# Design review: a minibinder against an NTF2 family protein

## The starting design and how it sits

The target is a nuclear transport factor 2 (NTF2) family protein from Actinomycetes, and the sequence used may be one domain of it.

Target sequence: MTEDAARGNAPGAPRDATLAALAVVRGYHQAWTTGDVEGAMRYVADDIFCRAPEADFRGKEDYRDYIASFAPELTGIGWIAEMVEVLDEEPAEGVRIALFYYPQTAVTSTTPAAELFTVRDGRIAESVLAFDRIAYVPAGPGPASGPEPASPGTGGPSRGCRRP

Starting binder, 66 residues: SKKKISEEEYIENVKSIMPKWMLEDLTEEDLKVVEEIYEEFSDKMSPVELIFNTVPIITQRIYARR

The binder is helical and rests against the target's β-strands. From its helix 4, Ile51, Phe52 and Val55 meet the target's Phe100, and Phe52 extends over the target's Ala114, Glu115, Leu116, Val128 and Ala130. Binder Glu49 forms a salt bridge with target Arg96. In helix 1, Ile17 lies against the target's Ala81 and Phe100 and makes a backbone hydrogen bond to its Trp79. Binder Pro19 rests on target Tyr102, while binder Trp21 and Tyr63 reach target Thr110.

All structures and effects described here come from a structure prediction model and may not reflect real binding. Each variant carries one or two changes to the binder and is compared with the baseline, the best design up to that point.

## The head of helix 4 and the N-terminus

V48R is predicted to make binding weaker. Binder Val48 only grazes the target's Val84, Glu85, Ala98 and Leu116, and with arginine in its place the model finds no reliable arrangement for the complex. A long, charged side chain probably fits poorly in this largely nonpolar spot. Valine stays.

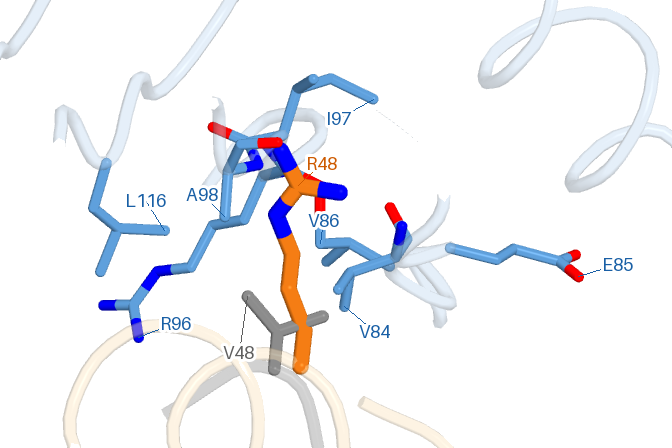
V48R laid onto the baseline pose near target Val84, Glu85, Ala98 and Leu116, with the old side chain gray, the new one orange and target residues blue. Dashes in these pictures mark polar contacts in a single prediction; the text goes by what most predictions agree on, which may be fewer bonds.

V48Q, compared with the baseline, is predicted to reduce affinity for the target. The placement of the binder is again uncertain, so there are no new contacts to read. Glutamine is neutral, which suggests that the trouble at this position goes beyond charge to length or polarity. The change is dropped.

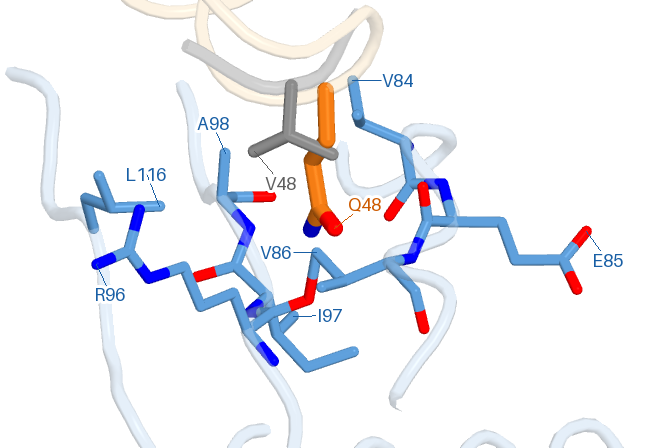
V48Q laid onto the baseline pose, beside target Val84, Glu85, Ala98 and Leu116.

If the binder undergoes P47K, its complex with the target is expected to form about as readily. Binder Pro47 has no consistent contact, whereas the backbones of Lys47 and neighboring Val48 both hydrogen-bond to target Glu85. Unlike proline, lysine has a backbone NH to donate, but the added bonding brings no clear benefit here, and the baseline keeps proline.

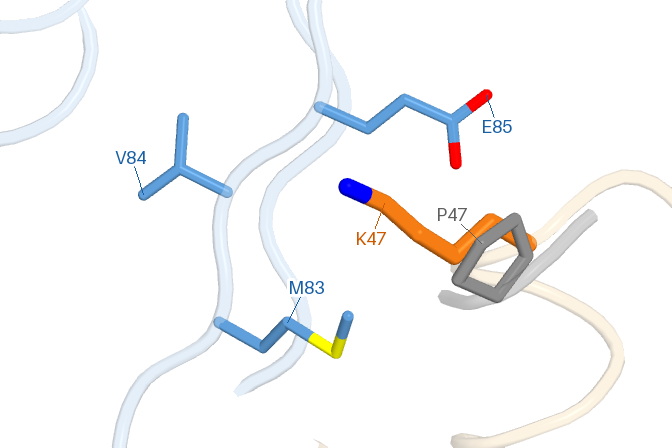
P47K beside target Met83, Val84 and Glu85.

The model suggests that S1W leaves affinity for the target roughly where it was. The binder's terminal serine makes no lasting contact, and the tryptophan variant cannot be placed with confidence, so the result says little about this position. It is not adopted.

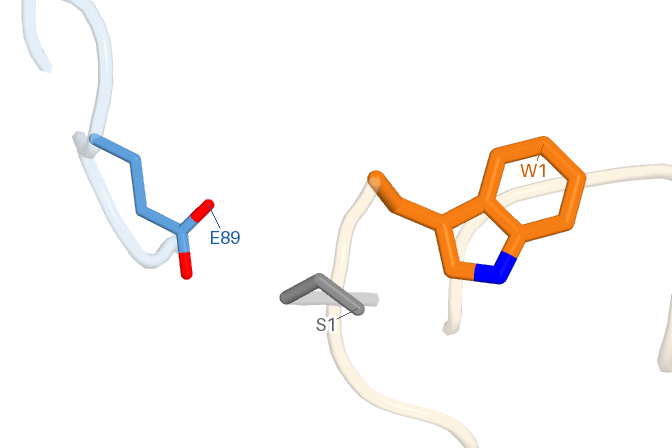
S1W laid onto the baseline pose, with target Glu89.

## Along the face of helix 4

I51V makes predicted binding stronger. Binder Ile51 lies against target Phe100, and the shorter valine keeps that contact while also meeting target Met83. Binder Val48 now rests on Met83 too, and its backbone hydrogen-bonds to target Glu85. Removing a methylene group may let this end of the helix settle closer to the strand. This variant becomes the baseline.

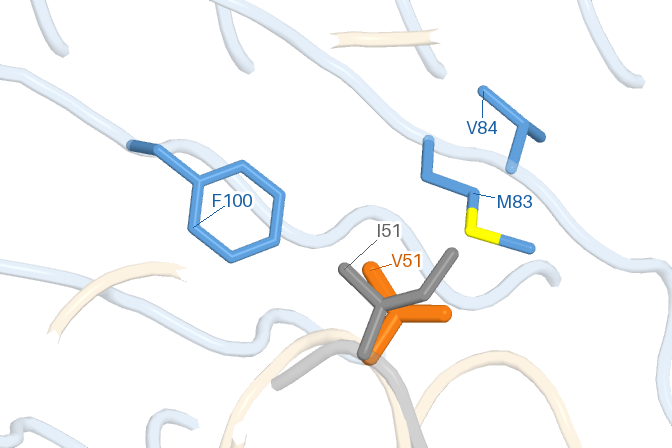
I51V among target Met83, Val84 and Phe100.

T59W is predicted to enhance affinity relative to that baseline. Binder Thr59 sits against the target's Trp79 and Tyr102, hydrogen-bonding to the latter. With tryptophan the binder shifts, and the new side chain lies on the target's Phe100, Pro112, Ala113 and Ala114. Binder Val51 loses Phe100, while Glu49 adds packing against target Arg96. The broad indole ring plausibly covers enough nonpolar surface to outweigh the lost hydrogen bonds. Trp59 is carried forward with Val51.

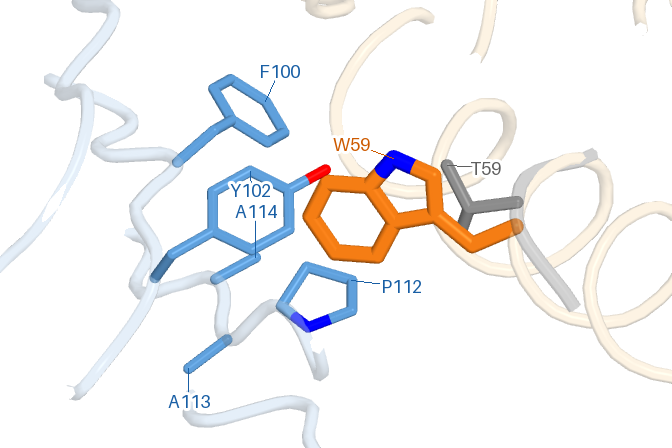
T59W, with the old binder laid onto the new pose, near target Phe100, Tyr102, Pro112, Ala113 and Ala114.

With E49K and F52L together, the complex is expected to form far less readily. In the baseline, binder Glu49 pairs with target Arg96, and binder Phe52 spans the target's Phe100, Ala114, Glu115, Leu116 and Val128. The variant has no dependable pose. Lysine would put a positive charge near the arginine, and leucine offers less surface than an aromatic ring. Either could be responsible, and neither is kept.

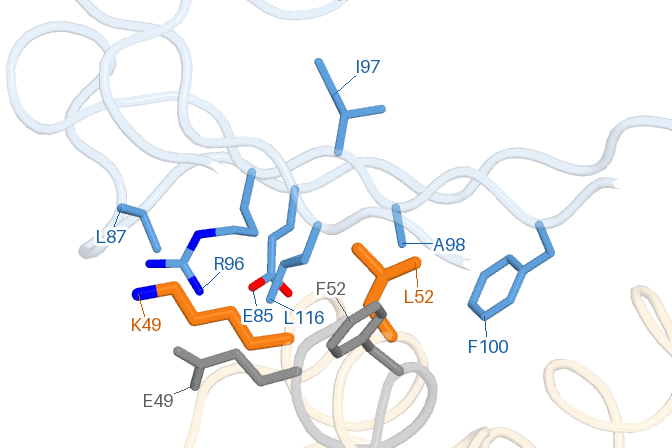
E49K and F52L laid onto the baseline pose, near target Glu85, Arg96, Phe100 and Leu116.

## Helices 1 and 4 around target Met83 and Phe100

The model suggests that S16I leaves affinity lower than before. Binder Ser16 just brushes target Trp79, and isoleucine finds no stable partner on the target. The contacts do not explain the loss, although a bulky, β-branched residue may suit this part of helix 1 poorly. Serine remains.

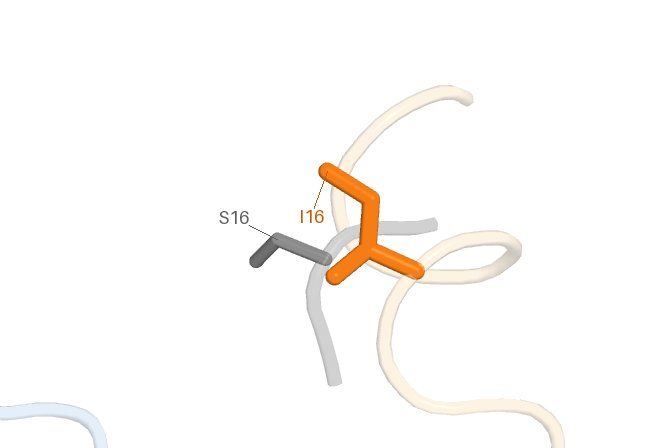
S16I, with no target residue close enough to be drawn.

P47K, now made alongside Val51 and Trp59, makes predicted binding much stronger. Binder Pro47 only skims target Glu85, while Lys47 lies against target Met83. Elsewhere in the binder, Val51 regains target Phe100 as Phe52 and Trp59 leave it, Trp59 reaches target Ala130, and Glu49 loses its packing on target Arg96.

The same change was neutral in the starting design, so its value depends on the intervening changes. One reading is that they reposition helix 4 so that a flexible residue at its head helps the whole helix seat. Lys47 joins the baseline.

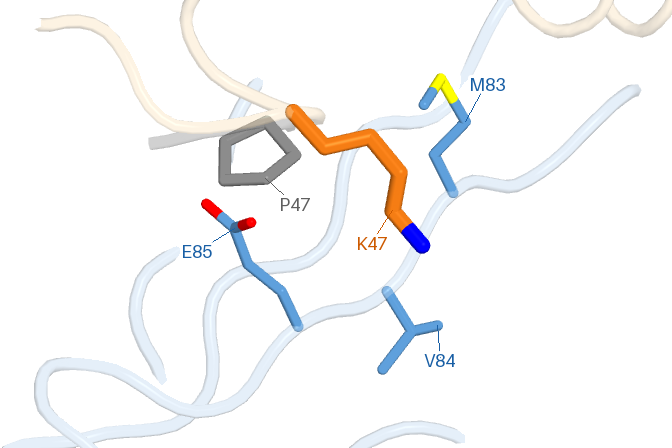
P47K in the binder carrying Val51 and Trp59, beside target Met83, Val84 and Glu85.

I17N, compared with the new baseline, is predicted to reduce affinity sharply. Binder Ile17 lies across the target's Ala81, Met83 and Phe100. Asparagine keeps Met83 and Phe100 but gives up Ala81, and binder Trp59 comes off target Ala130. Extra packing by binder Glu49 and Phe52 does not compensate. The likely cost is a polar amide set among nonpolar groups that cannot hydrogen-bond well with it. Isoleucine is retained.

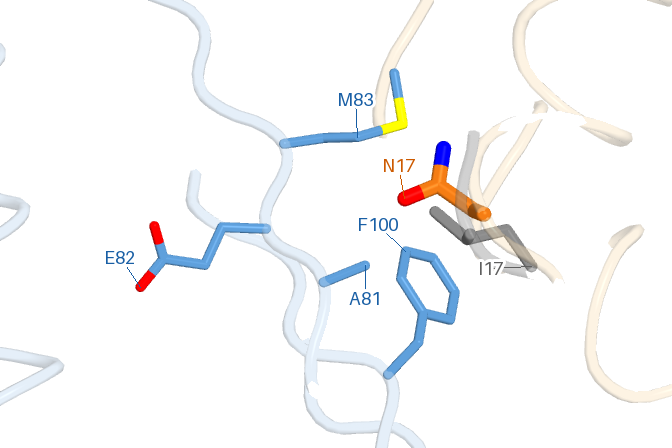
I17N against target Ala81, Met83 and Phe100.

If the binder undergoes F52M, the modelled complex forms far less readily. Methionine keeps the target's Ala114, Leu116 and Val128 and adds Phe100, but loses Glu115 and Ala130. The binder moves as well: its Ile17 and Lys47 leave target Met83 and its Val48 leaves target Val84, while new contacts form around target Tyr102 and Thr110.

A flat, rigid ring seems to hold helix 4 in place better than a flexible chain. This makes F52L a credible contributor to the earlier paired loss, without clearing E49K. Phe52 stays.

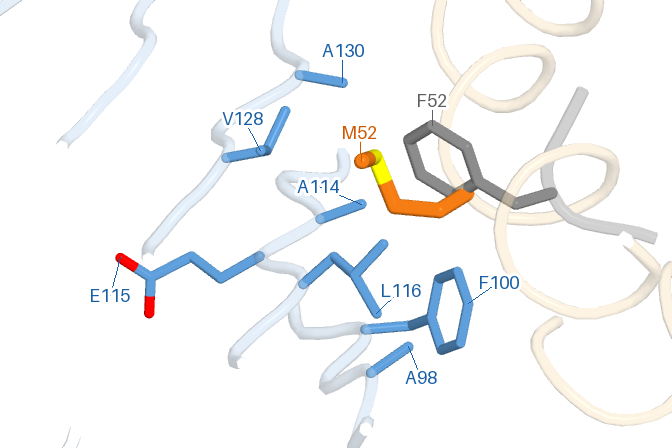
F52M among target Phe100, Ala114, Glu115, Leu116, Val128 and Ala130.

The model suggests that W59T, a return to the starting residue, leaves affinity far lower than before. Binder Trp59 covers the target's Pro112, Ala113, Ala114 and Ala130, of which threonine reaches only Pro112. Binder Phe52 regains target Phe100, but this does not make up the difference. The reversal supports the idea that this patch needs a large side chain, and tryptophan is kept.

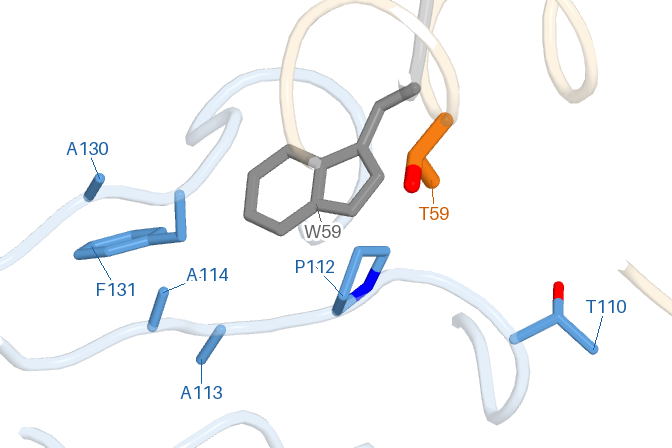
W59T near target Pro112, Ala113, Ala114 and Ala130.

S16A makes predicted binding essentially no different. Serine and alanine at this binder position both make only glancing contact with the target's Trp79 and Ala81, and binder Lys47 picks up target Glu85. The hydroxyl appears dispensable, so the earlier loss with isoleucine more likely reflects size or shape. The baseline is unchanged.

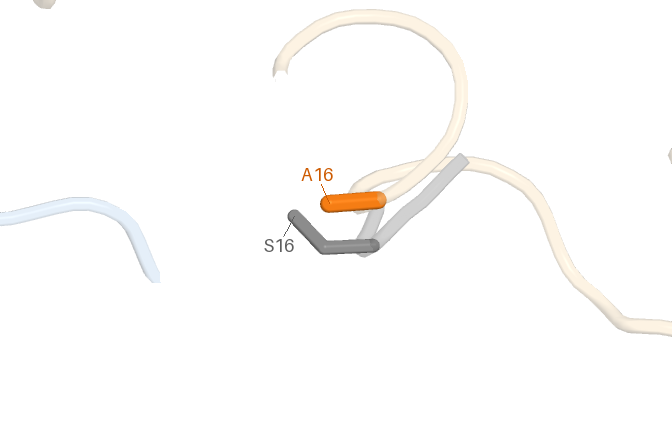
S16A, with no target residue within drawing range.

K47Y is predicted to reduce affinity greatly relative to the baseline. Where binder Lys47 rests on target Met83, tyrosine only brushes target Val84. The backbone hydrogen bond from binder Val48 to target Glu85 disappears, binder Ile17 leaves Met83, and binder Trp59 leaves target Ala113. Binder Lys2 forms a salt bridge with Glu85, but also comes close to the like charge of target Arg96. The bulky ring probably disturbs the seating of helix 4, and lysine stays.

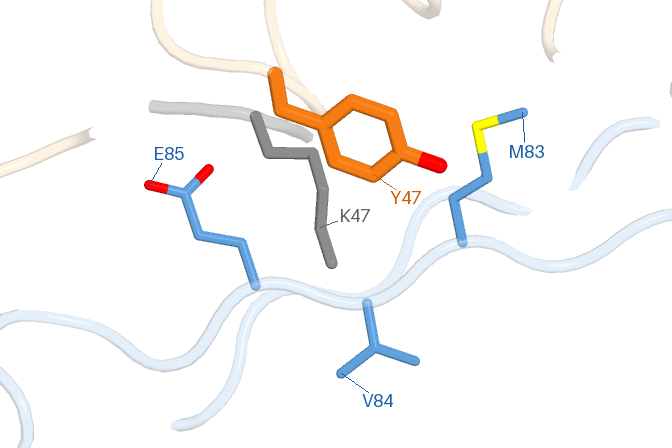
K47Y beside target Met83, Val84 and Glu85.

With W59M, the complex is expected to form much less readily. The binder shifts, and methionine keeps target Pro112 but trades the target's Ala113, Ala114 and Ala130 for Trp79 and Tyr102, the partners of the original threonine. Binder Pro19 also loses Tyr102. Taken with W59T, this suggests that being nonpolar is not enough here and that the breadth of the indole matters. Trp59 remains.

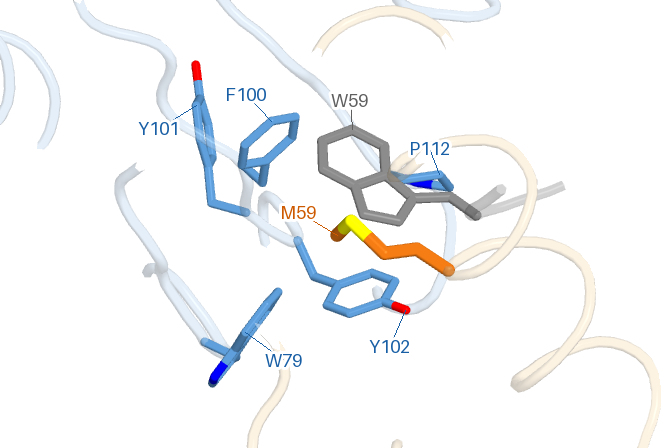
W59M, with the old binder laid onto the new pose, near target Trp79, Tyr102 and Pro112.

## The binder's periphery and helix 1

The model suggests that K3L leaves affinity about where it was. Neither lysine nor leucine at this position in the binder's N-terminal tail holds a contact with the target, which fits the lack of effect. The change is not taken up.

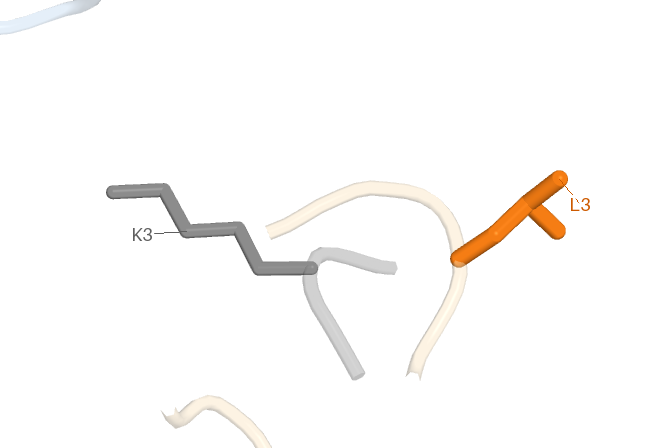
K3L, with the old binder laid onto the new pose and no target residue close enough to be drawn.

S6P and F41L together make predicted binding much weaker. Neither binder position touches the target consistently, before or after, yet the interface rearranges. Binder Ile17 loses target Ala81, Pro19 loses target Trp79 and Val51 loses target Phe100, while binder Met22 and Pro56 gain the target's Pro112 and Ala130, respectively. The effect is presumably indirect, perhaps through altered packing within the binder around helix 3, where Phe41 sits. The pair is dropped.

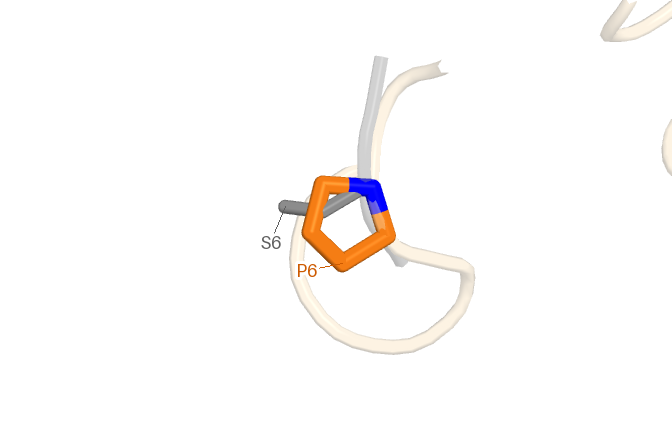
S6P in the variant that also carries F41L, with no target residue close enough to be drawn.

S6P with E24K, compared with the baseline, is predicted to enhance affinity. Again, neither position contacts the target directly. Binder Ile17 gains a backbone hydrogen bond to target Trp79, binder Tyr63 meets target Tyr102, and binder Lys47 moves from target Met83 to Glu85. Proline may stiffen the lead-in to helix 1, and lysine reverses a charge on helix 2, but the contacts do not show which matters. Both are carried forward. Since Pro6 is tolerated here, F41L is the likelier cause of the previous loss, though it is never tested alone.

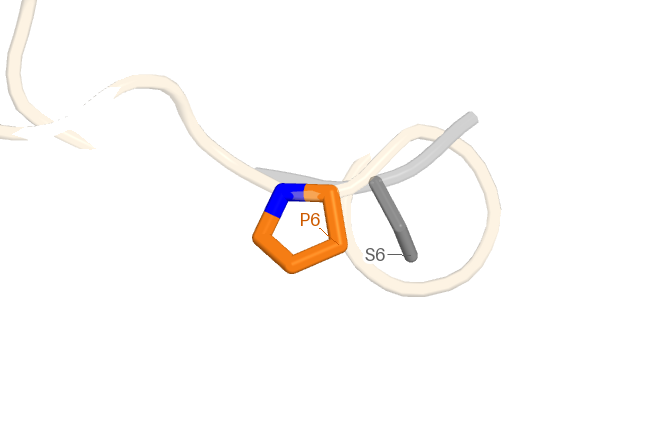
S6P in the variant that also carries E24K, with no target residue within drawing range.

If the binder undergoes N13S, its complex is predicted to form far less readily. Binder Asn13 lies against target Met83, which the shorter serine hardly reaches. Binder Lys47 turns from target Glu85 back to Met83, and the backbones of Lys47 and Val48 both lose their hydrogen bonds to Glu85. Binder Glu49 also ends up near that same acidic residue. Asparagine may therefore help hold the junction where helices 1 and 4 meet the target, and it is kept.

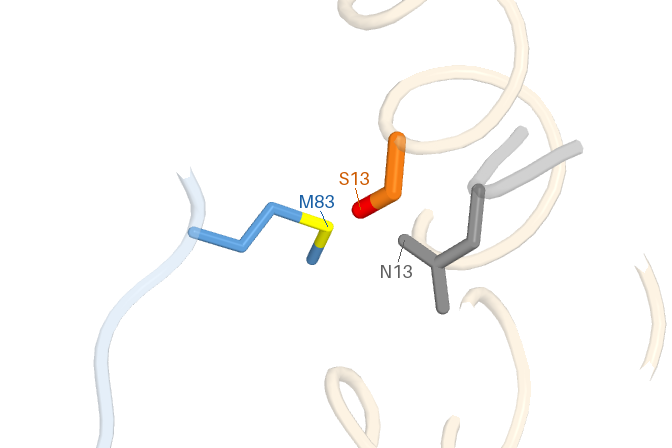
N13S beside target Met83.

## The resulting design

The best design carries S6P, E24K, P47K, I51V and T59W. Its predicted binding is far stronger than that of the starting design, and its interface is modelled with confidence.

Final binder: SKKKIPEEEYIENVKSIMPKWMLKDLTEEDLKVVEEIYEEFSDKMSKVELVFNTVPIIWQRIYARR

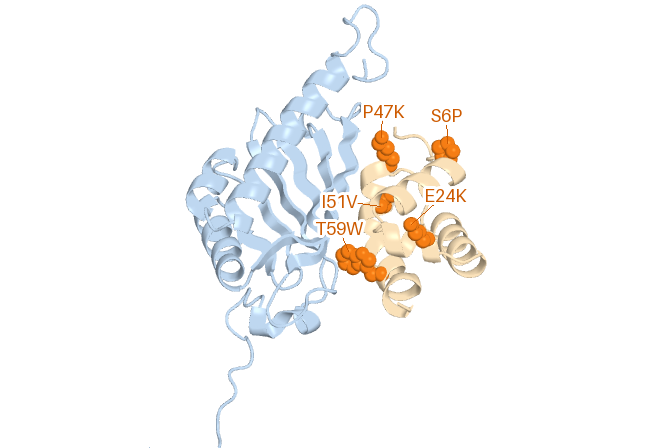
The whole final complex, with the target pale blue, the binder pale orange and the side chains that differ from the start shown as orange spheres.

## What this target wants from a binder

The predictions favor broad nonpolar coverage of the target's strands, anchored by aromatic residues on helix 4. Binder Phe52 covers the target's Ala114, Glu115, Leu116, Val128 and Ala130, and binder Trp59 covers its Pro112, Ala113, Ala114 and Ala130. Methionine substitutes for neither ring.

Around target Met83 and Phe100, they favor compact aliphatic side chains: isoleucine at binder position 17 and valine at 48 and 51. Asparagine at 13 is preferred to the shorter serine, and position 16 does best with a small residue.

At the polar edge, the favored design presents the head of helix 4 to target Glu85, with hydrogen bonds from binder Ser46 and the backbones of Lys47 and Val48. Lysine at 47 helps only once Val51 and Trp59 are in place. Binder Glu49 keeps its salt bridge to target Arg96, though its contribution is never isolated, and Pro6 and Lys24 are supported only as a pair.

The predictions argue against polar residues at binder positions 17 and 48, isoleucine at 16, tyrosine at 47, and smaller side chains at 52 and 59. They also suggest caution with residues such as binder Phe41, which make no steady contact with the target but may support those that do.